User: How can a small helical binder cover a site where greasy leucine, valine and methionine side chains lie among charged arginines and glutamates? The target is a DUF2267 domain-containing protein from Pseudonocardia sp.

Target: MARTPQNREMEQAATTVADLLADAVQATISHGTPSAAREAVEELESVDARTAPEHRGGPAQLLGMLTLVRWLGLVREETPDRAERVEESLNRVAELLGPRYRSRARYVAGPLQSVETADDVEQGQAALQGEFLPALVWLVAGAVAEFGAGDVDWLRKLENGTTVADMFG

Starting minibinder: MSEEERNLEELLKIARMMKRGEKISLASAFVGYLIARKLLRSSSLSPEDKAEVRAFKRLLLAYAFGIPDEEEIERIIRFLKRKARR

The predicted pose of the binder on its target:
Amino acid sequence: MARTPQNREMEQAATTVADLLADAVQATISHGTPSAAREAVEELESVDARTAPEHRGGPAQLLGMLTLVRWLGLVREETPDRAERVEESLNRVAELLGPRYRSRARYVAGPLQSVETADDVEQGQAALQGEFLPALVWLVAGAVAEFGAGDVDWLRKLENGTTVADMFG
Amino acid sequence: MSEEERNLEELLKIARMMKRGEKISLASAFVGYLIARKLLRSSSLSPEDKAEVRAFKRLLLAYAFGIPDEEEIERIIRFLKRKARR
Repeated sequence: MARTPQNREMEQAATTVADLLADAVQATISHGTPSAAREAVEELESVDARTAPEHRGGPAQLLGMLTLVRWLGLVREETPDRAERVEESLNRVAELLGPRYRSRARYVAGPLQSVETADDVEQGQAALQGEFLPALVWLVAGAVAEFGAGDVDWLRKLENGTTVADMFG
Repeated sequence: MSEEERNLEELLKIARMMKRGEKISLASAFVGYLIARKLLRSSSLSPEDKAEVRAFKRLLLAYAFGIPDEEEIERIIRFLKRKARR
């Protein structure tokens, strides 16, 4: 019963963001270009500019980040016997986009493995020159390419509609 | 300082930024979210403590939407100070 209008708004926004990012992941794989991720992130930035002008954060961008992190967690749960899953995903980023983008994706992959301090993430953000969110998309694309036969629908089936519930639960 | 206490200190840092009305970077939100998820799996936190950690996650989203509850920010800071201390 304790749902507020704000919770419904956040849940709907999360669904819209997930759909946008799934299309970006698929396009990254299908077209082999870094621009699909950048364009999706620019759209998230545009949404935030239109709907939350007194920003203390970017709500669409934050939802995008949480979605991508959730998806990497689902890949991990689905591949428990793949000790090198992160490195394998990064190698697929290199195959899709080139070794430069493997290096960029690596900076967001480290904190996901350790979850120790903000310093590791902030250091990676600085090195990426503000491409933190696109790098997460590239890493997810590598993971889907390696473990999902390059089909984002594989990932959406693992999600099975739970991403929004995980964010709030 | 234990790992759990260090994690709580990181969340406290973020909560203090919210109290001051500062912009929270995506990198800081990322770390805060991951730490909160880790704390929710802790065997040393009570169900009541975990409810406050879940409240931190919701507050982070509300803050990003520009609609934070000032009283909730203060409550979360008090919680984090209590648990991070020793």

Expert: It has to fit the nonpolar surface closely without cutting unpaired charges off from water. All structures and outcomes here are computed predictions, and real binding may differ. Each mutant is compared with the parent, the best design so far.

User: What does V31→F do in the binder's second helix?

Expert: V31 rests against target T117, A118 and V121. The change brings a large predicted loss, so the parent stays. The mutant cannot be placed reliably, which suggests that the ring is too bulky here.

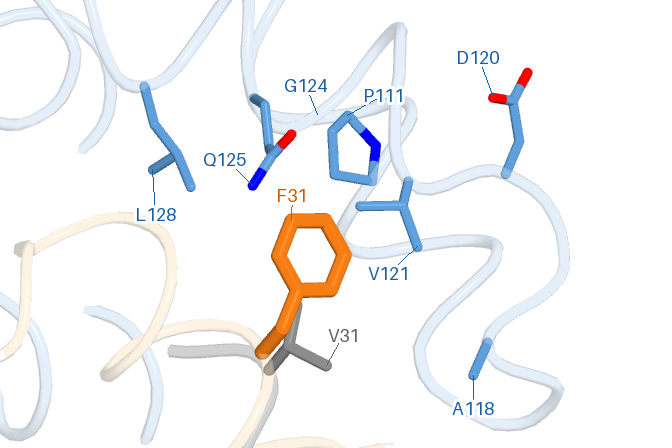
V31→F near target A118, V121 and Q125, with the old side chain gray, the new one orange and target residues blue. These views use one predicted model apiece and draw its polar contacts as dashes; the discussion ignores those that don't recur across predictions.

User: And K23→M with V31→L?

Expert: Binder K23, in a loop, touches target R56, while V31 sits as before. The pair gives a predicted loss and is dropped. M23 meets target R56 and G57, and L31 keeps V121 but trades T117 and A118 for Q125. Crowding at 31 is again plausible, though neither change is isolated.

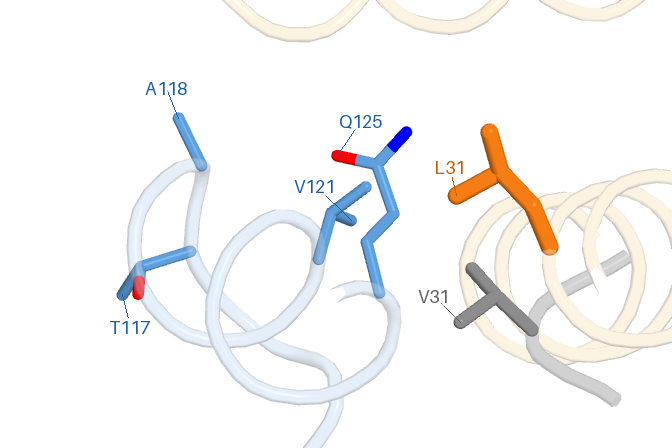
V31→L beside target T117, A118, V121 and Q125.

User: What about E3→K in the first helix?

Expert: Binder E3 lies near the like charge of target E116. The prediction is essentially unchanged, and E3 stays. K3 finds no lasting partner, so that repulsion probably matters little.

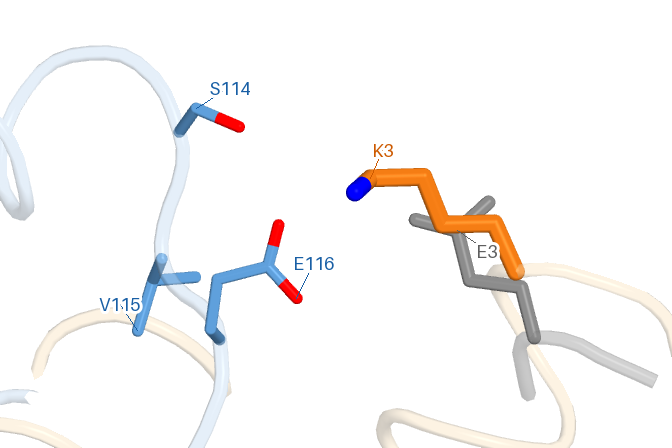
E3→K near target S114, V115 and E116.

User: How do F30→S and A64→N fare together?

Expert: Binder F30, in the second helix, nestles among target M65, V69, P111, L112, V121 and F132; A64, in the third, touches P59. A large predicted loss leaves the parent in place. S30 retains only M65, while N64 meets target G57 and L62 and hydrogen-bonds to the backbone of R56 and G58. Emptying the hydrophobic pocket is the likely cost, although N64 may contribute.

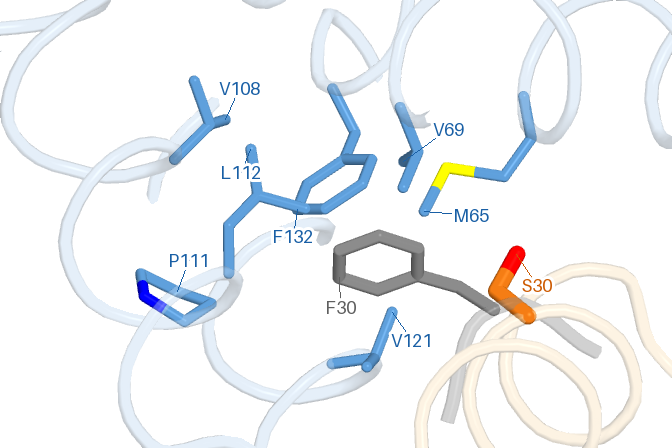
F30→S among target M65, V69, L112 and F132.

User: What happens with F65→Y in the third helix?

Expert: Binder F65 lies against target M10, P59 and L63. The result is a predicted loss, so phenylalanine stays. Tyrosine keeps the same neighbors, leaving the outcome largely unexplained; its hydroxyl may be costly to shield from water.

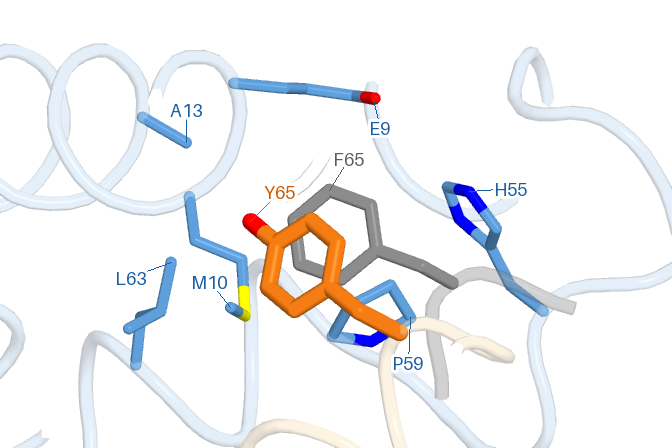
F65→Y beside target M10, P59 and L63.

User: And E10→L with F65→M?

Expert: Binder E10, in the first helix, grazes target A118, and F65 covers the patch just described. This mutant shows a predicted loss and is set aside. L10 only brushes target E116, M65 lacks the L63 contact, and binder I24 loses its backbone hydrogen bond to target R56. A flexible chain may replace the ring poorly, but either change could be responsible.

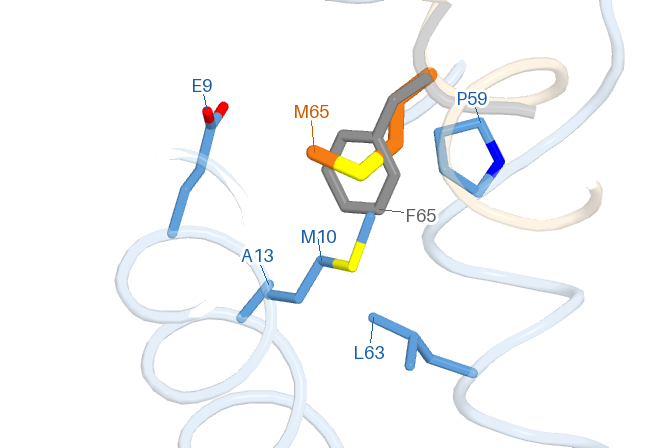
F65→M near target M10, P59 and L63.

User: What does F65→V do alone?

Expert: The parent's ring spans target M10, P59 and L63. Valine produces a predicted loss and is not kept. It reaches only M10, and binder I24 again loses its bond to R56. Valine seems too short to cover the patch.

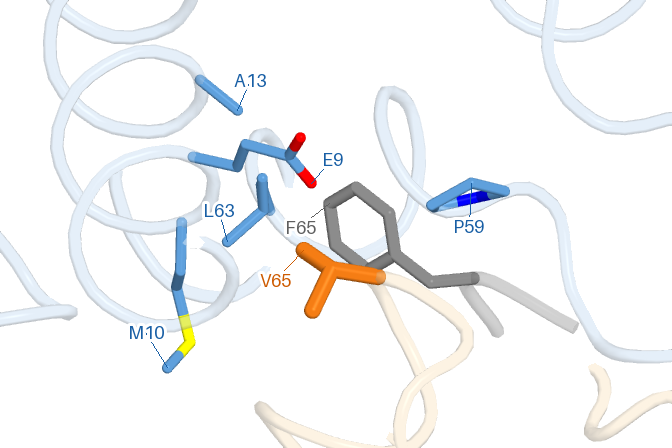
F65→V with target M10, P59 and L63.

User: How about L26→V with F30→K?

Expert: In the binder's second helix, L26 touches target Q61 and F30 fills the hydrophobic pocket. The predicted loss is large, and both changes are discarded. No dependable bound arrangement emerges. Burying lysine's charge is the likeliest problem, though the shorter V26 may share the blame.

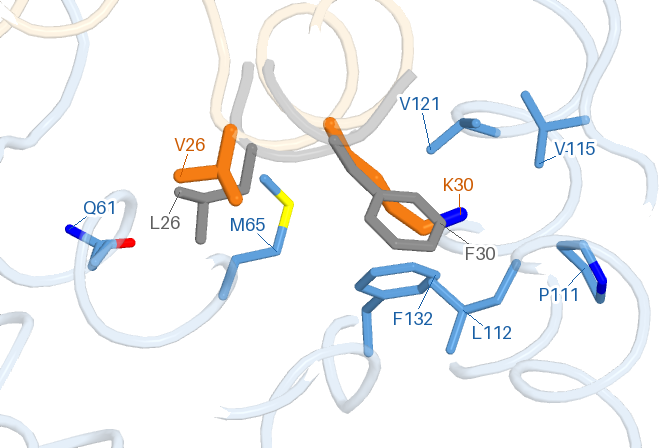
F30→K and L26→V among target Q61, M65, L112 and F132.

User: What comes of R58→E with I67→L?

Expert: Binder R58, in the third helix, leans on target F168, and I67, in the following loop, meets Q6. The mutant is predicted to be about level with the parent, which is retained. E58 has no stable contact and L67 just skims target M10, suggesting that neither original contact is critical.

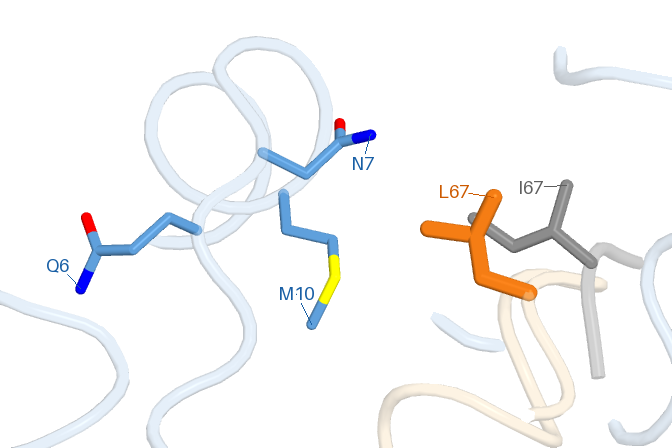
I67→L near target Q6, N7 and M10.

User: And L61→I in the third helix?

Expert: Binder L61 contacts target L62 and F168. Here there is a predicted gain, and the mutant becomes the parent. I61 keeps F168 and exchanges L62 for L66 and M167, while binder I67 picks up target M10. Isoleucine is the same size but branches nearer the backbone, a shape that may suit this nonpolar surface better.

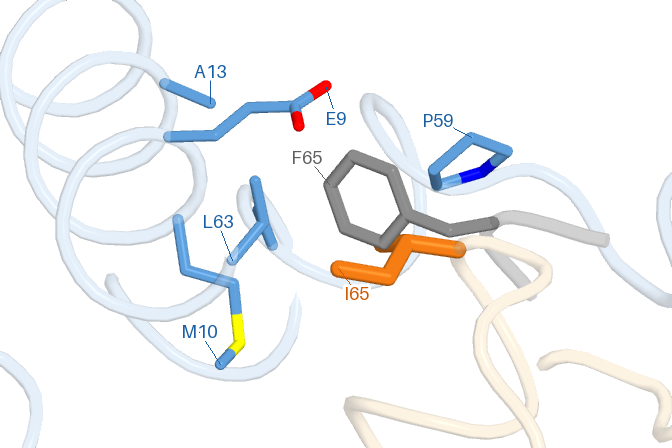
F65→I beside target M10, P59 and L63.

User: What does F65→I do, in the design that still has L61?

Expert: That mutant comes just before L61→I, so its parent is the starting design, where F65 touches target M10, P59 and L63. It gives a predicted loss and is not carried forward. I65 holds M10 and P59 but misses L63, so hydrophobicity alone apparently cannot replace the ring's reach. The parent from here carries only L61→I.

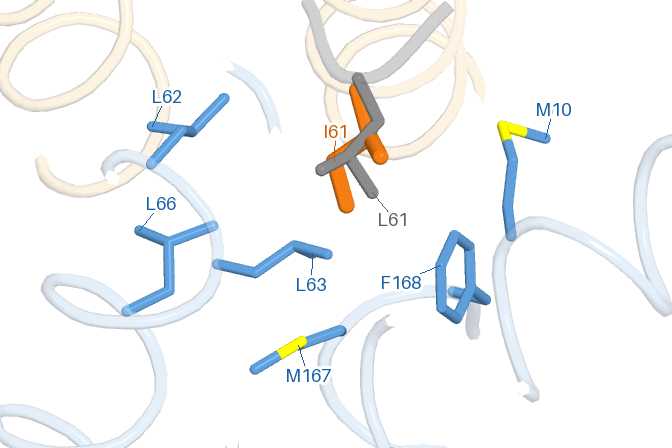
L61→I among target L62, L66, M167 and F168.

User: What does E10→F do in that parent?

Expert: Binder E10 makes only glancing contact with target E116. A predicted loss follows, so glutamate stays. F10 settles against target A118, but binder K57 loses its hydrogen bond to the backbone of target D166. The contacts offer no clear link between these effects.

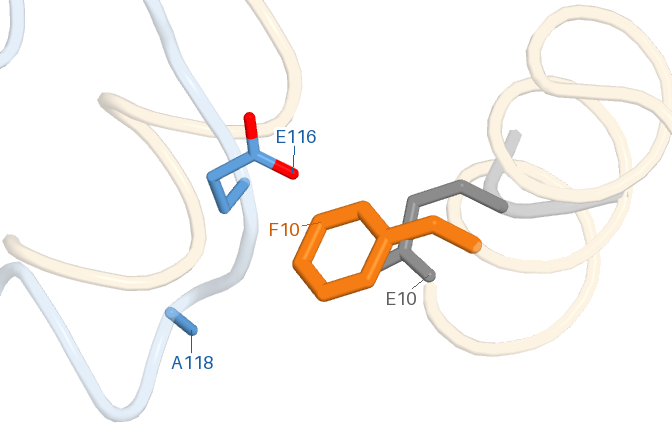
E10→F near target E116 and A118.

User: How does F65→Y fare alongside I61?

Expert: Binder F65 now touches target M10, A13, P59 and L63. Tyrosine again means a predicted loss and is dropped. Y65 makes a backbone hydrogen bond with target H55 but gives up A13 and L63, consistent with this patch preferring a wholly nonpolar ring.

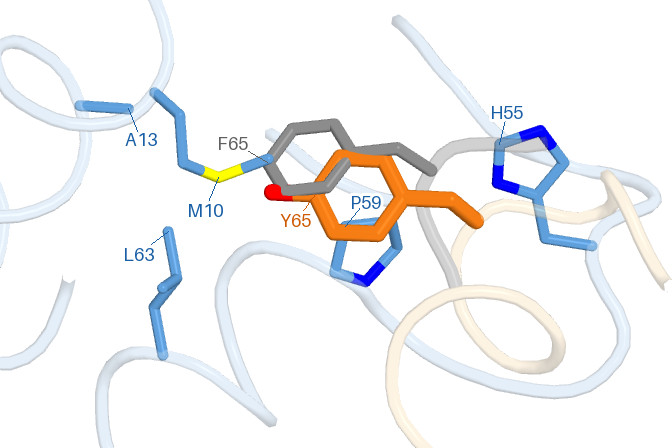
F65→Y among target M10, A13, H55, P59 and L63.

User: What about Y33→E with R54→K?

Expert: Binder Y33, in the second helix, touches target L66 and M167 and hydrogen-bonds to the D166 backbone; R54, in the third, meets G169. The pair yields a predicted gain and joins the parent. E33 keeps L66, K54 has no steady partner, and binder K57 and I61 release target D166 and M167. Meanwhile binder S25 gains a hydrogen bond to target E122, L26 reaches F132 and F30 reaches L136. Letting go of the target's tail may allow the second helix to seat deeper, but neither change can be credited alone.

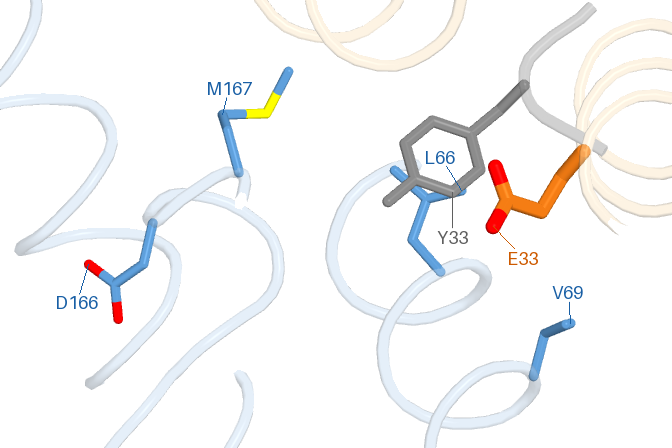
Y33→E near target L66, V69, D166 and M167.

User: And L34→R in the second helix?

Expert: Binder L34 rests on target P111 and L112. This mutant suffers a large predicted loss, so leucine stays. R34 still touches L112 and hydrogen-bonds to its backbone, but leaves P111. Binder L26 shifts from target M65 and F132 to Q61, and F30 loses L136. A long, charged side chain at the pocket's rim probably unseats the helix.

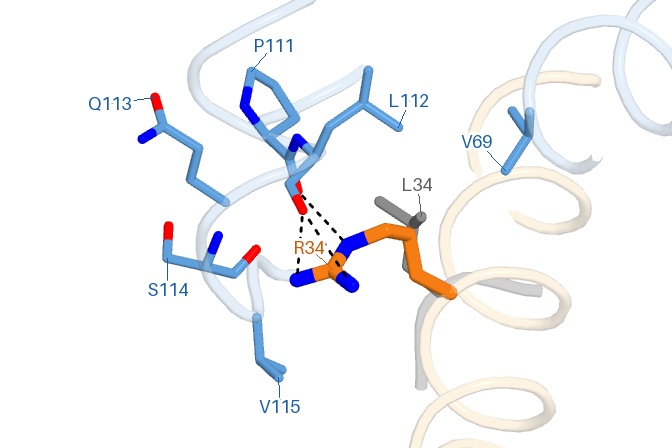
L34→R beside target P111, L112 and V115.

User: Which design comes out best overall?

Expert: The one carrying Y33→E, R54→K and L61→I. It shows a large predicted gain over the start, and its interface is modelled with confidence.

Final design: MSEEERNLEELLKIARMMKRGEKISLASAFVGELIARKLLRSSSLSPEDKAEVKAFKRLLIAYAFGIPDEEEIERIIRFLKRKARR

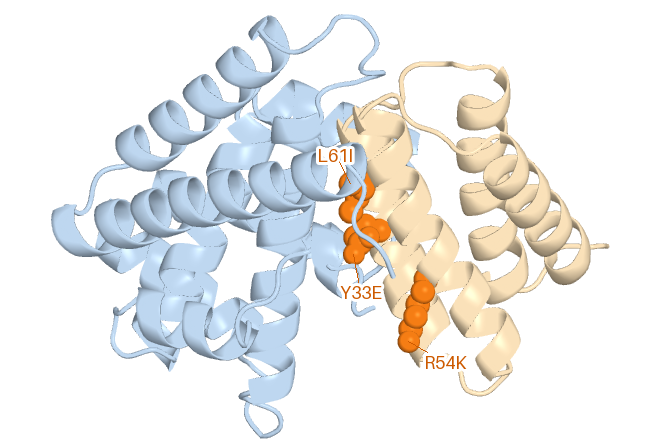
The final complex, with the target pale blue, the binder pale orange and side chains that differ from the start as orange spheres.

User: So what does this target want from a binder?

Expert: The predictions favor two phenylalanine anchors: binder F30 in the pocket lined by target M65, V69, P111, L112, V121, F132 and L136, and binder F65 across target M10, P59 and L63. Around them, they favor a compact valine at binder position 31, a nonpolar leucine at 34 and isoleucine over leucine at 61. Binder L26 adds hydrophobic contact, and S25 hydrogen-bonds to target E122. E33 and K54 are favored as a pair, while binder positions 3, 58 and 67 appear to tolerate the changes tried.

The predictions argue against small polar or charged residues at 30, extra bulk at 31, arginine at 34, phenylalanine at 10, and tyrosine or nonaromatic substitutes at 65. A new hydrogen bond is not expected to make up for disturbing the nonpolar fit.